Mutating a nanobody against the ribonuclease P protein

The starting design is a nanobody that lies across a helix, neighbouring strands and loops of the ribonuclease P protein component from Escherichia coli O6:H1. All structures and binding changes here are computed, not measured. Residues are numbered sequentially along each chain, not by an antibody scheme.

Target: MVKLAFPRELRLLTPSQFTFVFQQPQRAGTPQITILGRLNSLGHPRIGLTVAKKNVRRAHERNRIKRLTRESFRLRQHELPAMDFVVVAKKGVADLDNRALSEALEKLWRRHCRLARGP

Starting binder: EVQLVESGGGLVQPGRSLTLSCAASGFTDSPDIMGWYRQAPGKQRELVAAIFDTIIIYADSVKGRFTISRDNAKNSIYLQMNSLRPEDTALYYCAAMAFTRTDDYDYWGQGTQVTVSS

Modelled complex:
């Protein structure tokens, strides 16, 4: 039985961990979301995310976007490459309902899988 | 018409301090990430410090010695560099990343030279 929990090991928690991604990010995006990624040496993916107030004014919408993004990552954690990901929510992301947001994230996860394997 | 203009570089002795400034203009919305990168001769450009949403990021090599700050009124960021070492010698770039609905853009200044030498 494969666990789909979201333990601390799957999260970017320190500024140094974010710095690692920002040094040389692989990028994939939609008009509402950009996901930055960089291969790690851990054997599993990790995720950090930001939903800035300048892009999403309402707290409950920021929390919805965070929850759905974490859930999307959590459910795919065993299919994703061993990369550190930073998810950047952009203006307009709150206009997506749950299905549209989940579909956008799925597209971006697939893009990162493809880019990580190379042509 | 986005412009990033750095200033404050120079030649200093080890152990001394410098403050770099970056004046940003032409942005409709504030960039998602603003920060400082540096490139020493023959090396890849590396992130030194950045402000990303509520997170302040530093490279391990500069933690405790460098401090990044932002002045929203002047639309500027600063890098206070204390306890400078010869290995801090590099061309320092102000950079911004803007993640827009249509595309993602990187903006770079021309760079300001910092030389730490006896």
């Amino acid at each position: 039985m494969v666990k789909l929990a979201f333990p601390r090991e799957l999260r970017l928690l320190t500024p140094s961990q974010f710095t690692f991604v920002f040094q040389q990010p692989q990028r994939a995006g939609t008009p509402q979301i950009t996901i930055l990624g960089r291969l790690n040496s851990l054997g599993h993916p990790r995720i950090g995310l930001t939903v800035a107030k300048k892009n999403v004014r309402r707290a409950h919408e920021r929390n919805r976007i965070k929850r759905l993004t974490r859930e999307s990552f959590r459910l795919r954690q065993h299919e994703l490459p061993a990369m550190d990901f930073v998810v950047v929510a952009k203006k307009g992301v709150a206009d997506l309902d749950n299905r549209a947001l989940s579909e956008a994230l799925e597209k971006l996860w697939r893009r990162h899988c493809r880019l990580a394997r190379g042509p | 018409e986005v412009q990033l203009v750095e200033s404050g570089g120079g030649l200093v002795q080890p152990g001394r301090s410098l403050t770099l400034s970056c004046a940003a203009s032409g942005f409709t919305d504030s960039p998602d990430i603003m920060g400082w990168y540096r490139q020493a001769p023959g090396k890849q450009r590396e992130l030194v410090a950045a402000i990303f949403d509520t997170i302040i990021i530093y490279a391990d090599s500069v933690k405790g010695r460098f401090t990044i700050s932002r002045d929203n009124a002047k639309n500027s960021i600063y890098l206070q560099m204390n306890s400078l070492r010869p290995e801090d010698t590099a061309l320092y770039y102000c950079a911004a990343m803007a993640f827009t609905r249509t595309d993602d853009y990187d903006y770079w200044g021309q760079g300001t030279q910092v030389t730490v030498s006896s």

The binder's Ile33, Leu47, Ile55 and Ile57 cover the target helix carrying Phe18, Thr19 and Phe22, while its Phe52 sits between helix and strands. In CDR3, Phe99 rests on the strands. The binder's Asp29, Asp32, Asp104 and Asp106 form salt bridges with target Lys91, Lys54, Lys90 and Arg27, respectively. This design is the first running best.

Step 1. True or false: compared with the running best, Phe52Val in CDR2 changes predicted binding very little.

Prediction: True. Phenylalanine touches target Phe18, Phe22, Thr50, Val86 and Val88, whereas the smaller valine reaches only Phe22 and Thr50. The ring's extra reach appears dispensable, though a new hydrogen bond from binder Asp32 to target Asn55 may compensate. Phe52 stays.

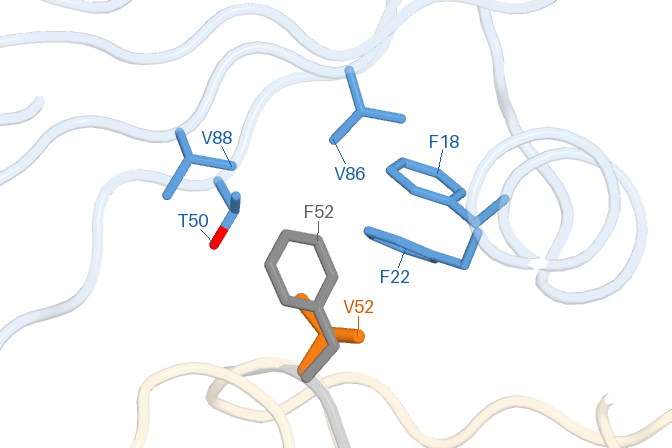
Phe52Val, with the old side chain gray, the new one orange, and target Phe18, Phe22, Thr50, Val86 and Val88 blue. The close-ups each come from a single predicted structure, whose polar contacts are dashed; some don't hold up in repeat predictions, and the text doesn't count them.

Step 2. With Ile57Leu in CDR2, would the binder be expected to hold the target more firmly?

Prediction: Yes, far more firmly. Isoleucine lies against target Thr19 and Phe22; leucine keeps both and adds Pro15 and Phe18. Binder Ile55 also reaches that proline. The two side chains are equal in size, but leucine branches farther from the backbone, which probably fits this helix better. Leu57 joins the running best.

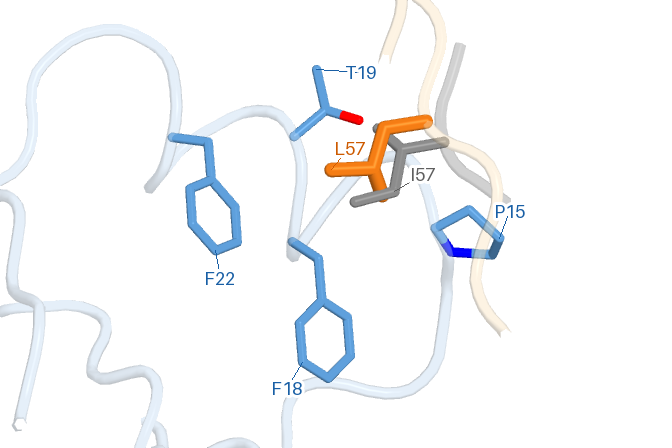
Ile57Leu beside target Pro15, Phe18, Thr19 and Phe22.

Step 3. Answer with up, down or flat: how does Leu57Phe affect modelled binding?

Prediction: Probably down. The ring touches target Pro15, Ser16 and Thr19 but gives up leucine's contacts with Phe18 and Phe22. The binder's framework residues Tyr37, Gln44 and Leu47 also lose hydrogen bonds, suggesting that the bulkier group disturbs how the binder sits. Leu57 stays.

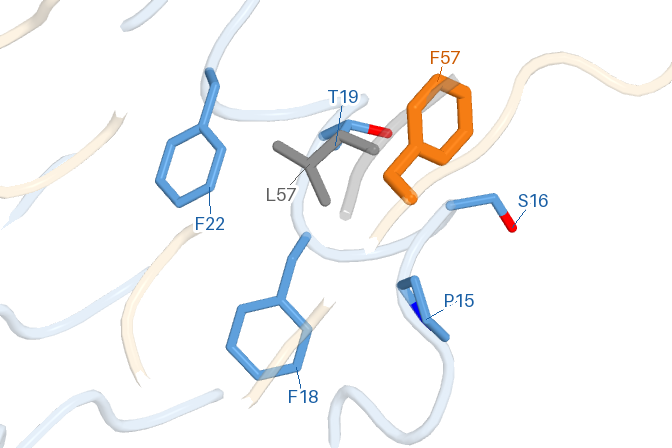
Leu57Phe beside target Pro15, Ser16, Phe18, Thr19 and Phe22.

Step 4. True or false: Asp103Gly in CDR3 makes little difference to predicted binding.

Prediction: False; binding improves. Neither residue has a lasting contact with the target, and binder Tyr37 loses its hydrogen bond to the backbone of target Phe22, so the contacts do not explain the gain. Glycine may let the loop bend more comfortably. Gly103 is carried forward.

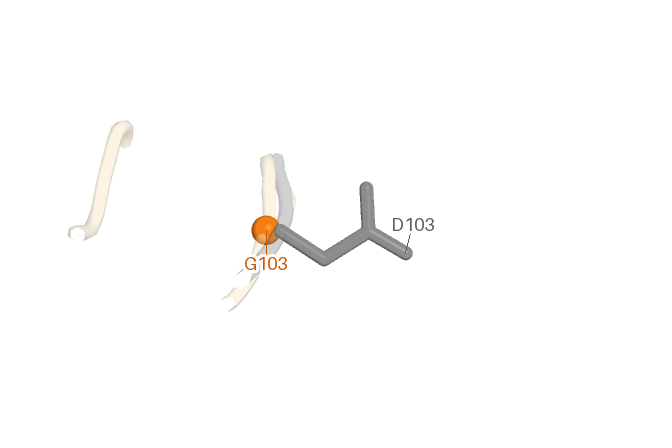
Asp103Gly, with no target residue near enough to draw.

Step 5. Would Ile33Tyr in CDR1 give the binder a firmer predicted hold?

Prediction: Yes, slightly firmer. Both side chains lean on target Phe22, and tyrosine may profit from meeting one aromatic ring with another. Binder Tyr37 regains its hydrogen bond to that residue's backbone, while binder Phe52 loses touch with target Phe18. Tyr33 enters the running best.

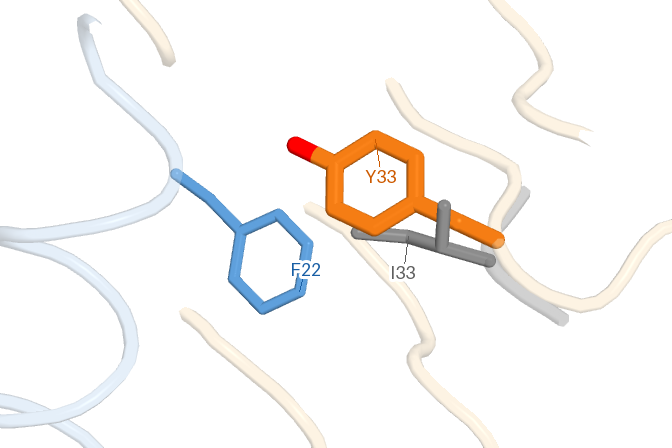
Ile33Tyr beside target Phe22.

Step 6. Up, down or flat: what does Phe52Gln do to computed binding?

Prediction: Down. Of the ring's partners, target Phe22, Thr50, Val86 and Val88, glutamine keeps only Phe22. Since the smaller valine is tolerated, lost bulk is an unlikely explanation by itself. More plausibly, a flexible polar amide suits this largely nonpolar patch poorly. Phe52 is retained.

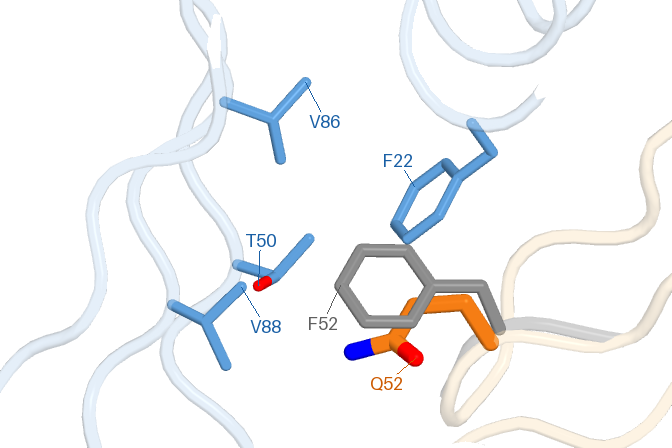
Phe52Gln among target Phe22, Thr50, Val86 and Val88.

Step 7. True or false: Tyr58Leu in CDR2 leaves predicted binding nearly unchanged.

Prediction: True. Tyrosine only grazes target Thr19, while leucine forms a backbone hydrogen bond to it. Losses elsewhere, including the contact of binder Leu57 with target Pro15 and the hydrogen bond from binder Tyr37, may offset that gain. The running best keeps Tyr58.

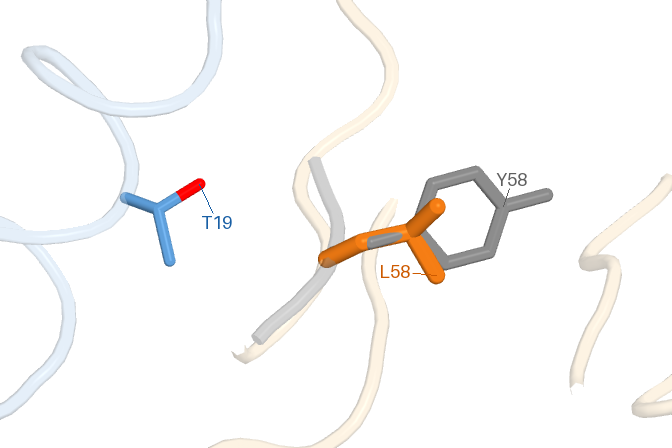
Tyr58Leu beside target Thr19.

Step 8. If CDR3 carried Phe99Leu, would the modelled binder hold on more firmly?

Prediction: No, less firmly. Phenylalanine spans target Thr34, Leu36, Val88 and Lys90, but leucine covers only Thr34 and Val88. Binder Met97 picks up target Leu36 without making good the loss. This surface seems to need the breadth of a ring as well as its hydrophobicity. Phe99 stays.

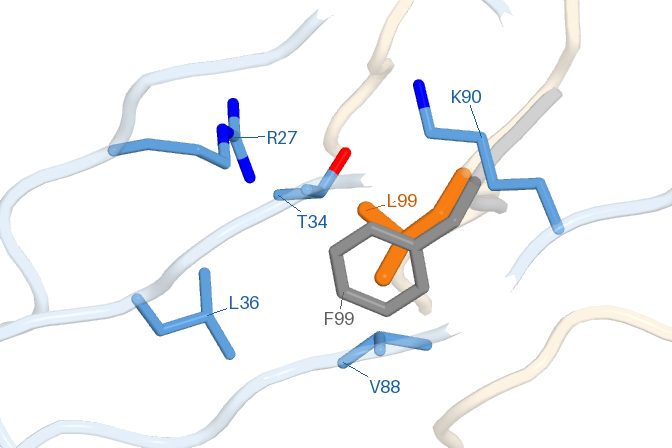
Phe99Leu with target Arg27, Thr34, Leu36, Val88 and Lys90.

Step 9. Up, down or flat: how does the Phe52Leu variant affect predicted binding?

Prediction: Flat. Leucine lets go of target Val86 and Val88 but holds Phe22 and Thr50, and binder Asp32 gains a hydrogen bond to target Asn55. This echoes valine and suggests that the position does not require an aromatic ring. The running best is unchanged.

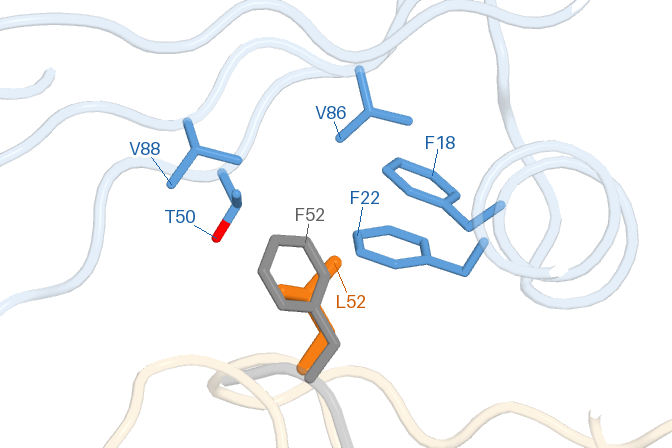
Phe52Leu among target Phe18, Phe22, Thr50, Val86 and Val88.

Step 10. True or false: compared with the running best, Asp106Glu in CDR3 leaves computed binding where it is.

Prediction: False; binding deteriorates slightly. Aspartate forms a salt bridge with target Arg27, whereas glutamate, longer by one methylene, finds no stable partner. Binder Asp104 takes up a bridge to that arginine, which may be why the cost is small. Asp106 stays.

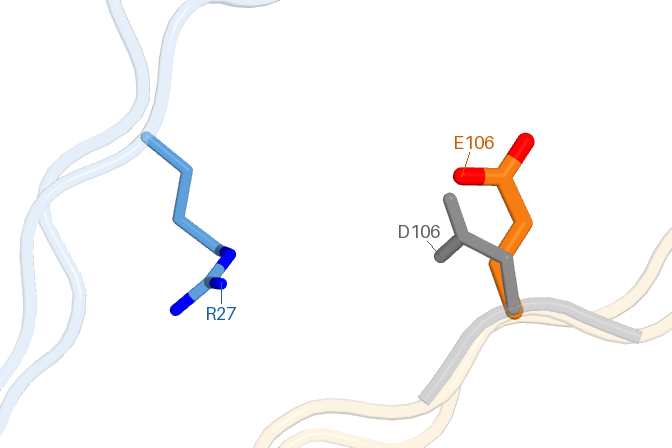
Asp106Glu near target Arg27.

Step 11. With Tyr58Thr, would the binder be expected to grip more tightly?

Prediction: No, about as tightly as before. As with leucine, a glancing contact with target Thr19 becomes a backbone hydrogen bond, while binder Tyr37 loses its bond and binder Leu57 leaves target Pro15. A backbone bond needs no particular side chain, which may explain the similar results. Tyr58 remains.

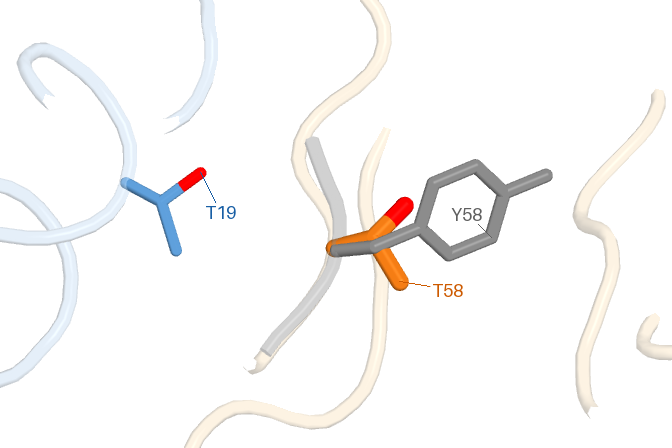
Tyr58Thr beside target Thr19.

Step 12. Answer with up, down or flat: where does Asp104Glu in CDR3 send predicted binding?

Prediction: Down. Both acids touch target Thr34, hydrogen-bond to it and form a salt bridge with target Lys90, so their contacts do not account for the drop. Fitting a longer side chain between the same partners may strain the loop. Asp104 is kept.

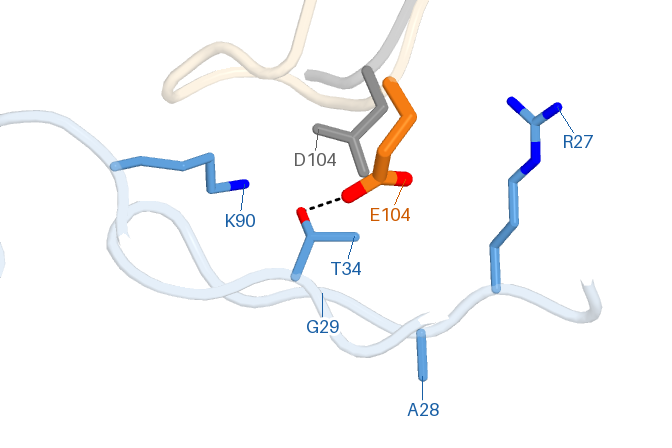
Asp104Glu with target Arg27, Ala28, Gly29, Thr34 and Lys90.

Step 13. True or false: Phe52Ile changes modelled binding very little.

Prediction: True. Isoleucine keeps target Phe22 and Thr50 and gives up Val86 and Val88, while binder Asp32 again bonds to target Asn55. Valine, leucine and isoleucine fare alike, so this site appears indifferent to where the side chain branches. Phe52 stays.

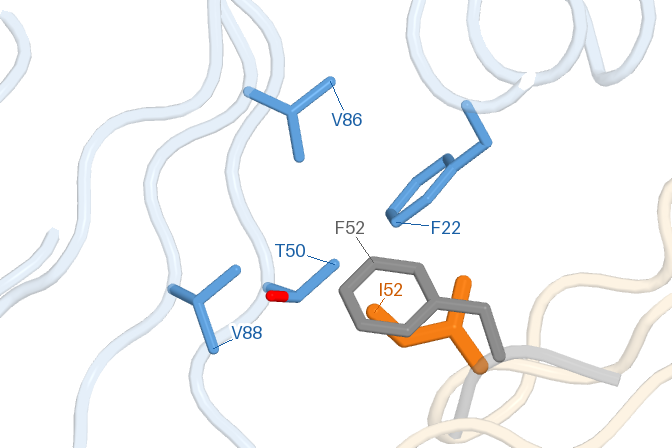
Phe52Ile among target Phe22, Thr50, Val86 and Val88.

Step 14. If the running best carried Leu57Ile, would its predicted hold be firmer?

Prediction: No, far less firm. Isoleucine touches target Phe18, Thr19 and Phe22 but misses Pro15. Binder Tyr37 and Leu47 also lose their hydrogen bonds to the helix. Because the proline contact vanishes without cost in steps 7 and 11, leucine's advantage probably lies in how the whole region sits against the helix. Leu57 is retained.

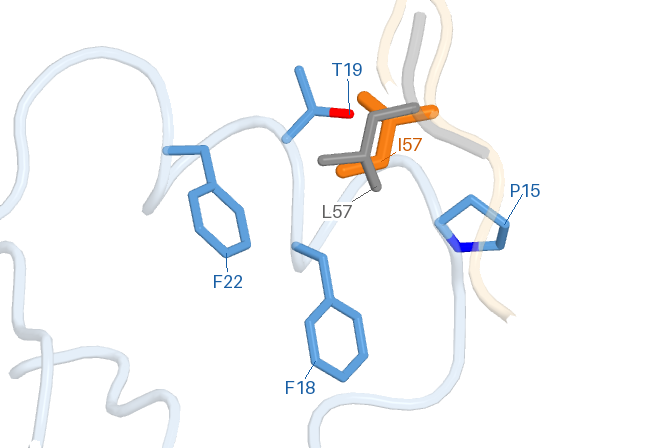
Leu57Ile beside target Pro15, Phe18, Thr19 and Phe22.

Step 15. Up, down or flat: how does Asp53Lys in CDR2 affect computed binding?

Prediction: Flat. Aspartate rests against target Ala52, and lysine touches both that residue and target Thr50. Neither forms a salt bridge, which may be why reversing the charge matters so little. The running best keeps Asp53.

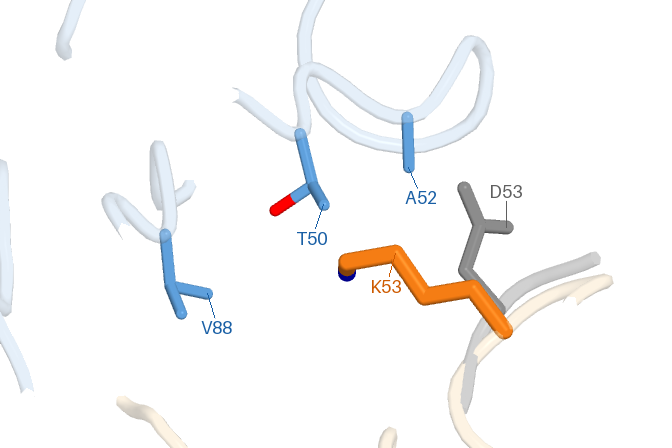
Asp53Lys near target Thr50, Ala52 and Val88.

Step 16. True or false: Phe52His has little effect on predicted binding.

Prediction: True. Histidine loses target Val86, keeps Phe22, Thr50 and Val88, and adds a hydrogen bond to Thr50. Polarity is evidently tolerable here, perhaps because this flat ring, unlike glutamine, preserves much of the packing and finds a polar partner. Phe52 remains.

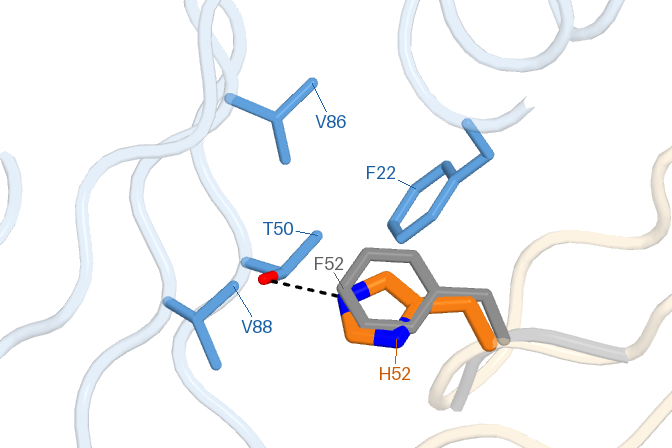
Phe52His among target Phe22, Thr50, Val86 and Val88.

Step 17. Given Asp104Tyr, would the binder be expected to hold the target more firmly?

Prediction: No, far less firmly. Tyrosine abandons the hydrogen bond to target Thr34 and the salt bridge with Lys90. It lies instead against target Leu36 and Arg27, hydrogen-bonding to the latter, and binder Phe52 and Leu57 lose some packing. A large neutral ring seems a poor substitute for a compact acid here. Asp104 stays.

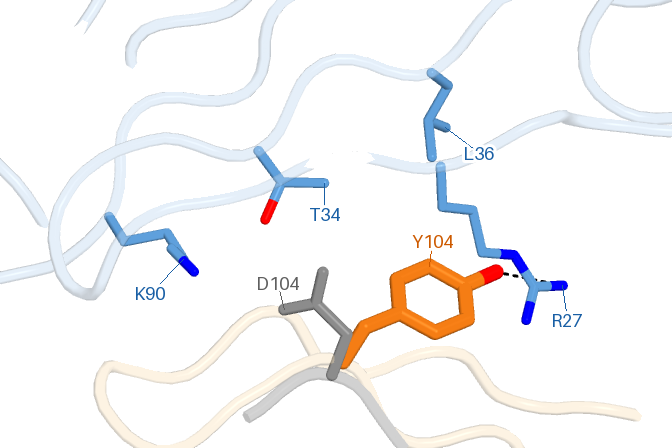
Asp104Tyr with target Arg27, Thr34, Leu36 and Lys90.

Step 18. Up, down or flat: what does Ala59Phe in CDR2 do to modelled binding?

Prediction: Flat. Alanine just brushes target Thr19, while phenylalanine reaches target Gln23. There is apparently room for a ring, but laying it against a polar side chain probably buries little hydrophobic surface. Ala59 is kept.

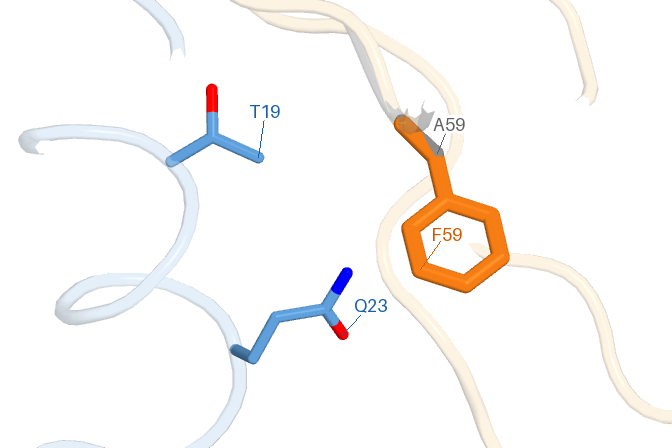
Ala59Phe near target Thr19 and Gln23.

Step 19. True or false: compared with the running best, Tyr58Asn changes predicted binding very little.

Prediction: True. Once more, a faint contact with target Thr19 gives way to a backbone hydrogen bond, and binder Leu57 slips off target Pro15. Aromatic, aliphatic and polar residues all fare alike, suggesting that this side chain contributes little. Tyr58 stays.

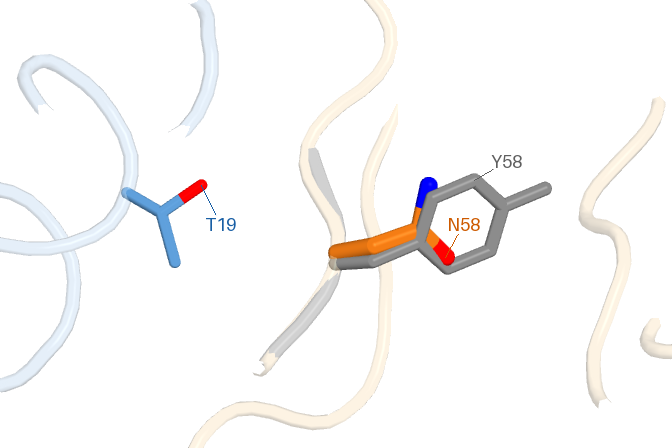
Tyr58Asn beside target Thr19.

The best design overall carries Ile33Tyr, Ile57Leu and Asp103Gly. It is predicted to bind far better than the starting design, and its interface is modelled with confidence.

Final binder: EVQLVESGGGLVQPGRSLTLSCAASGFTDSPDYMGWYRQAPGKQRELVAAIFDTIILYADSVKGRFTISRDNAKNSIYLQMNSLRPEDTALYYCAAMAFTRTGDYDYWGQGTQVTVSS

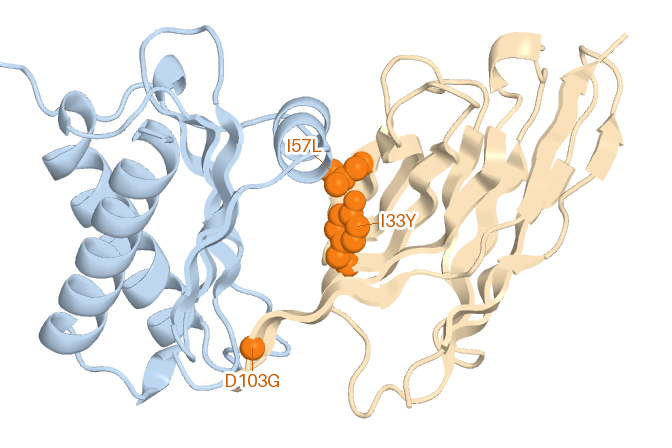
The final complex, with the target pale blue, the binder pale orange, and the mutated binder residues Tyr33, Leu57 and Gly103 as orange spheres.

Against this target, the predictions favor a close hydrophobic fit to the helix bearing Pro15, Phe18, Thr19 and Phe22. Binder position 57 is especially sensitive to shape: leucine does far better than isoleucine and probably better than phenylalanine. Tyrosine at binder position 33 adds a little beside target Phe22. Binder position 52 accepts phenylalanine, valine, leucine, isoleucine or histidine, all of which touch both target Phe22 and Thr50, but glutamine is best avoided.

In the binder's CDR3, the predictions favor a broad aromatic ring at 99 and short acids at 104 and 106, with Asp104 meeting target Thr34 and Lys90, and Asp106 meeting target Arg27. Glycine is preferred to aspartate at binder position 103, although it makes no lasting contact. The mutations tried at binder positions 53, 58 and 59 offer little either way. The predictions argue against shrinking Phe99 to leucine, against lengthening either acid, and most strongly against replacing Asp104 with a bulky, uncharged tyrosine.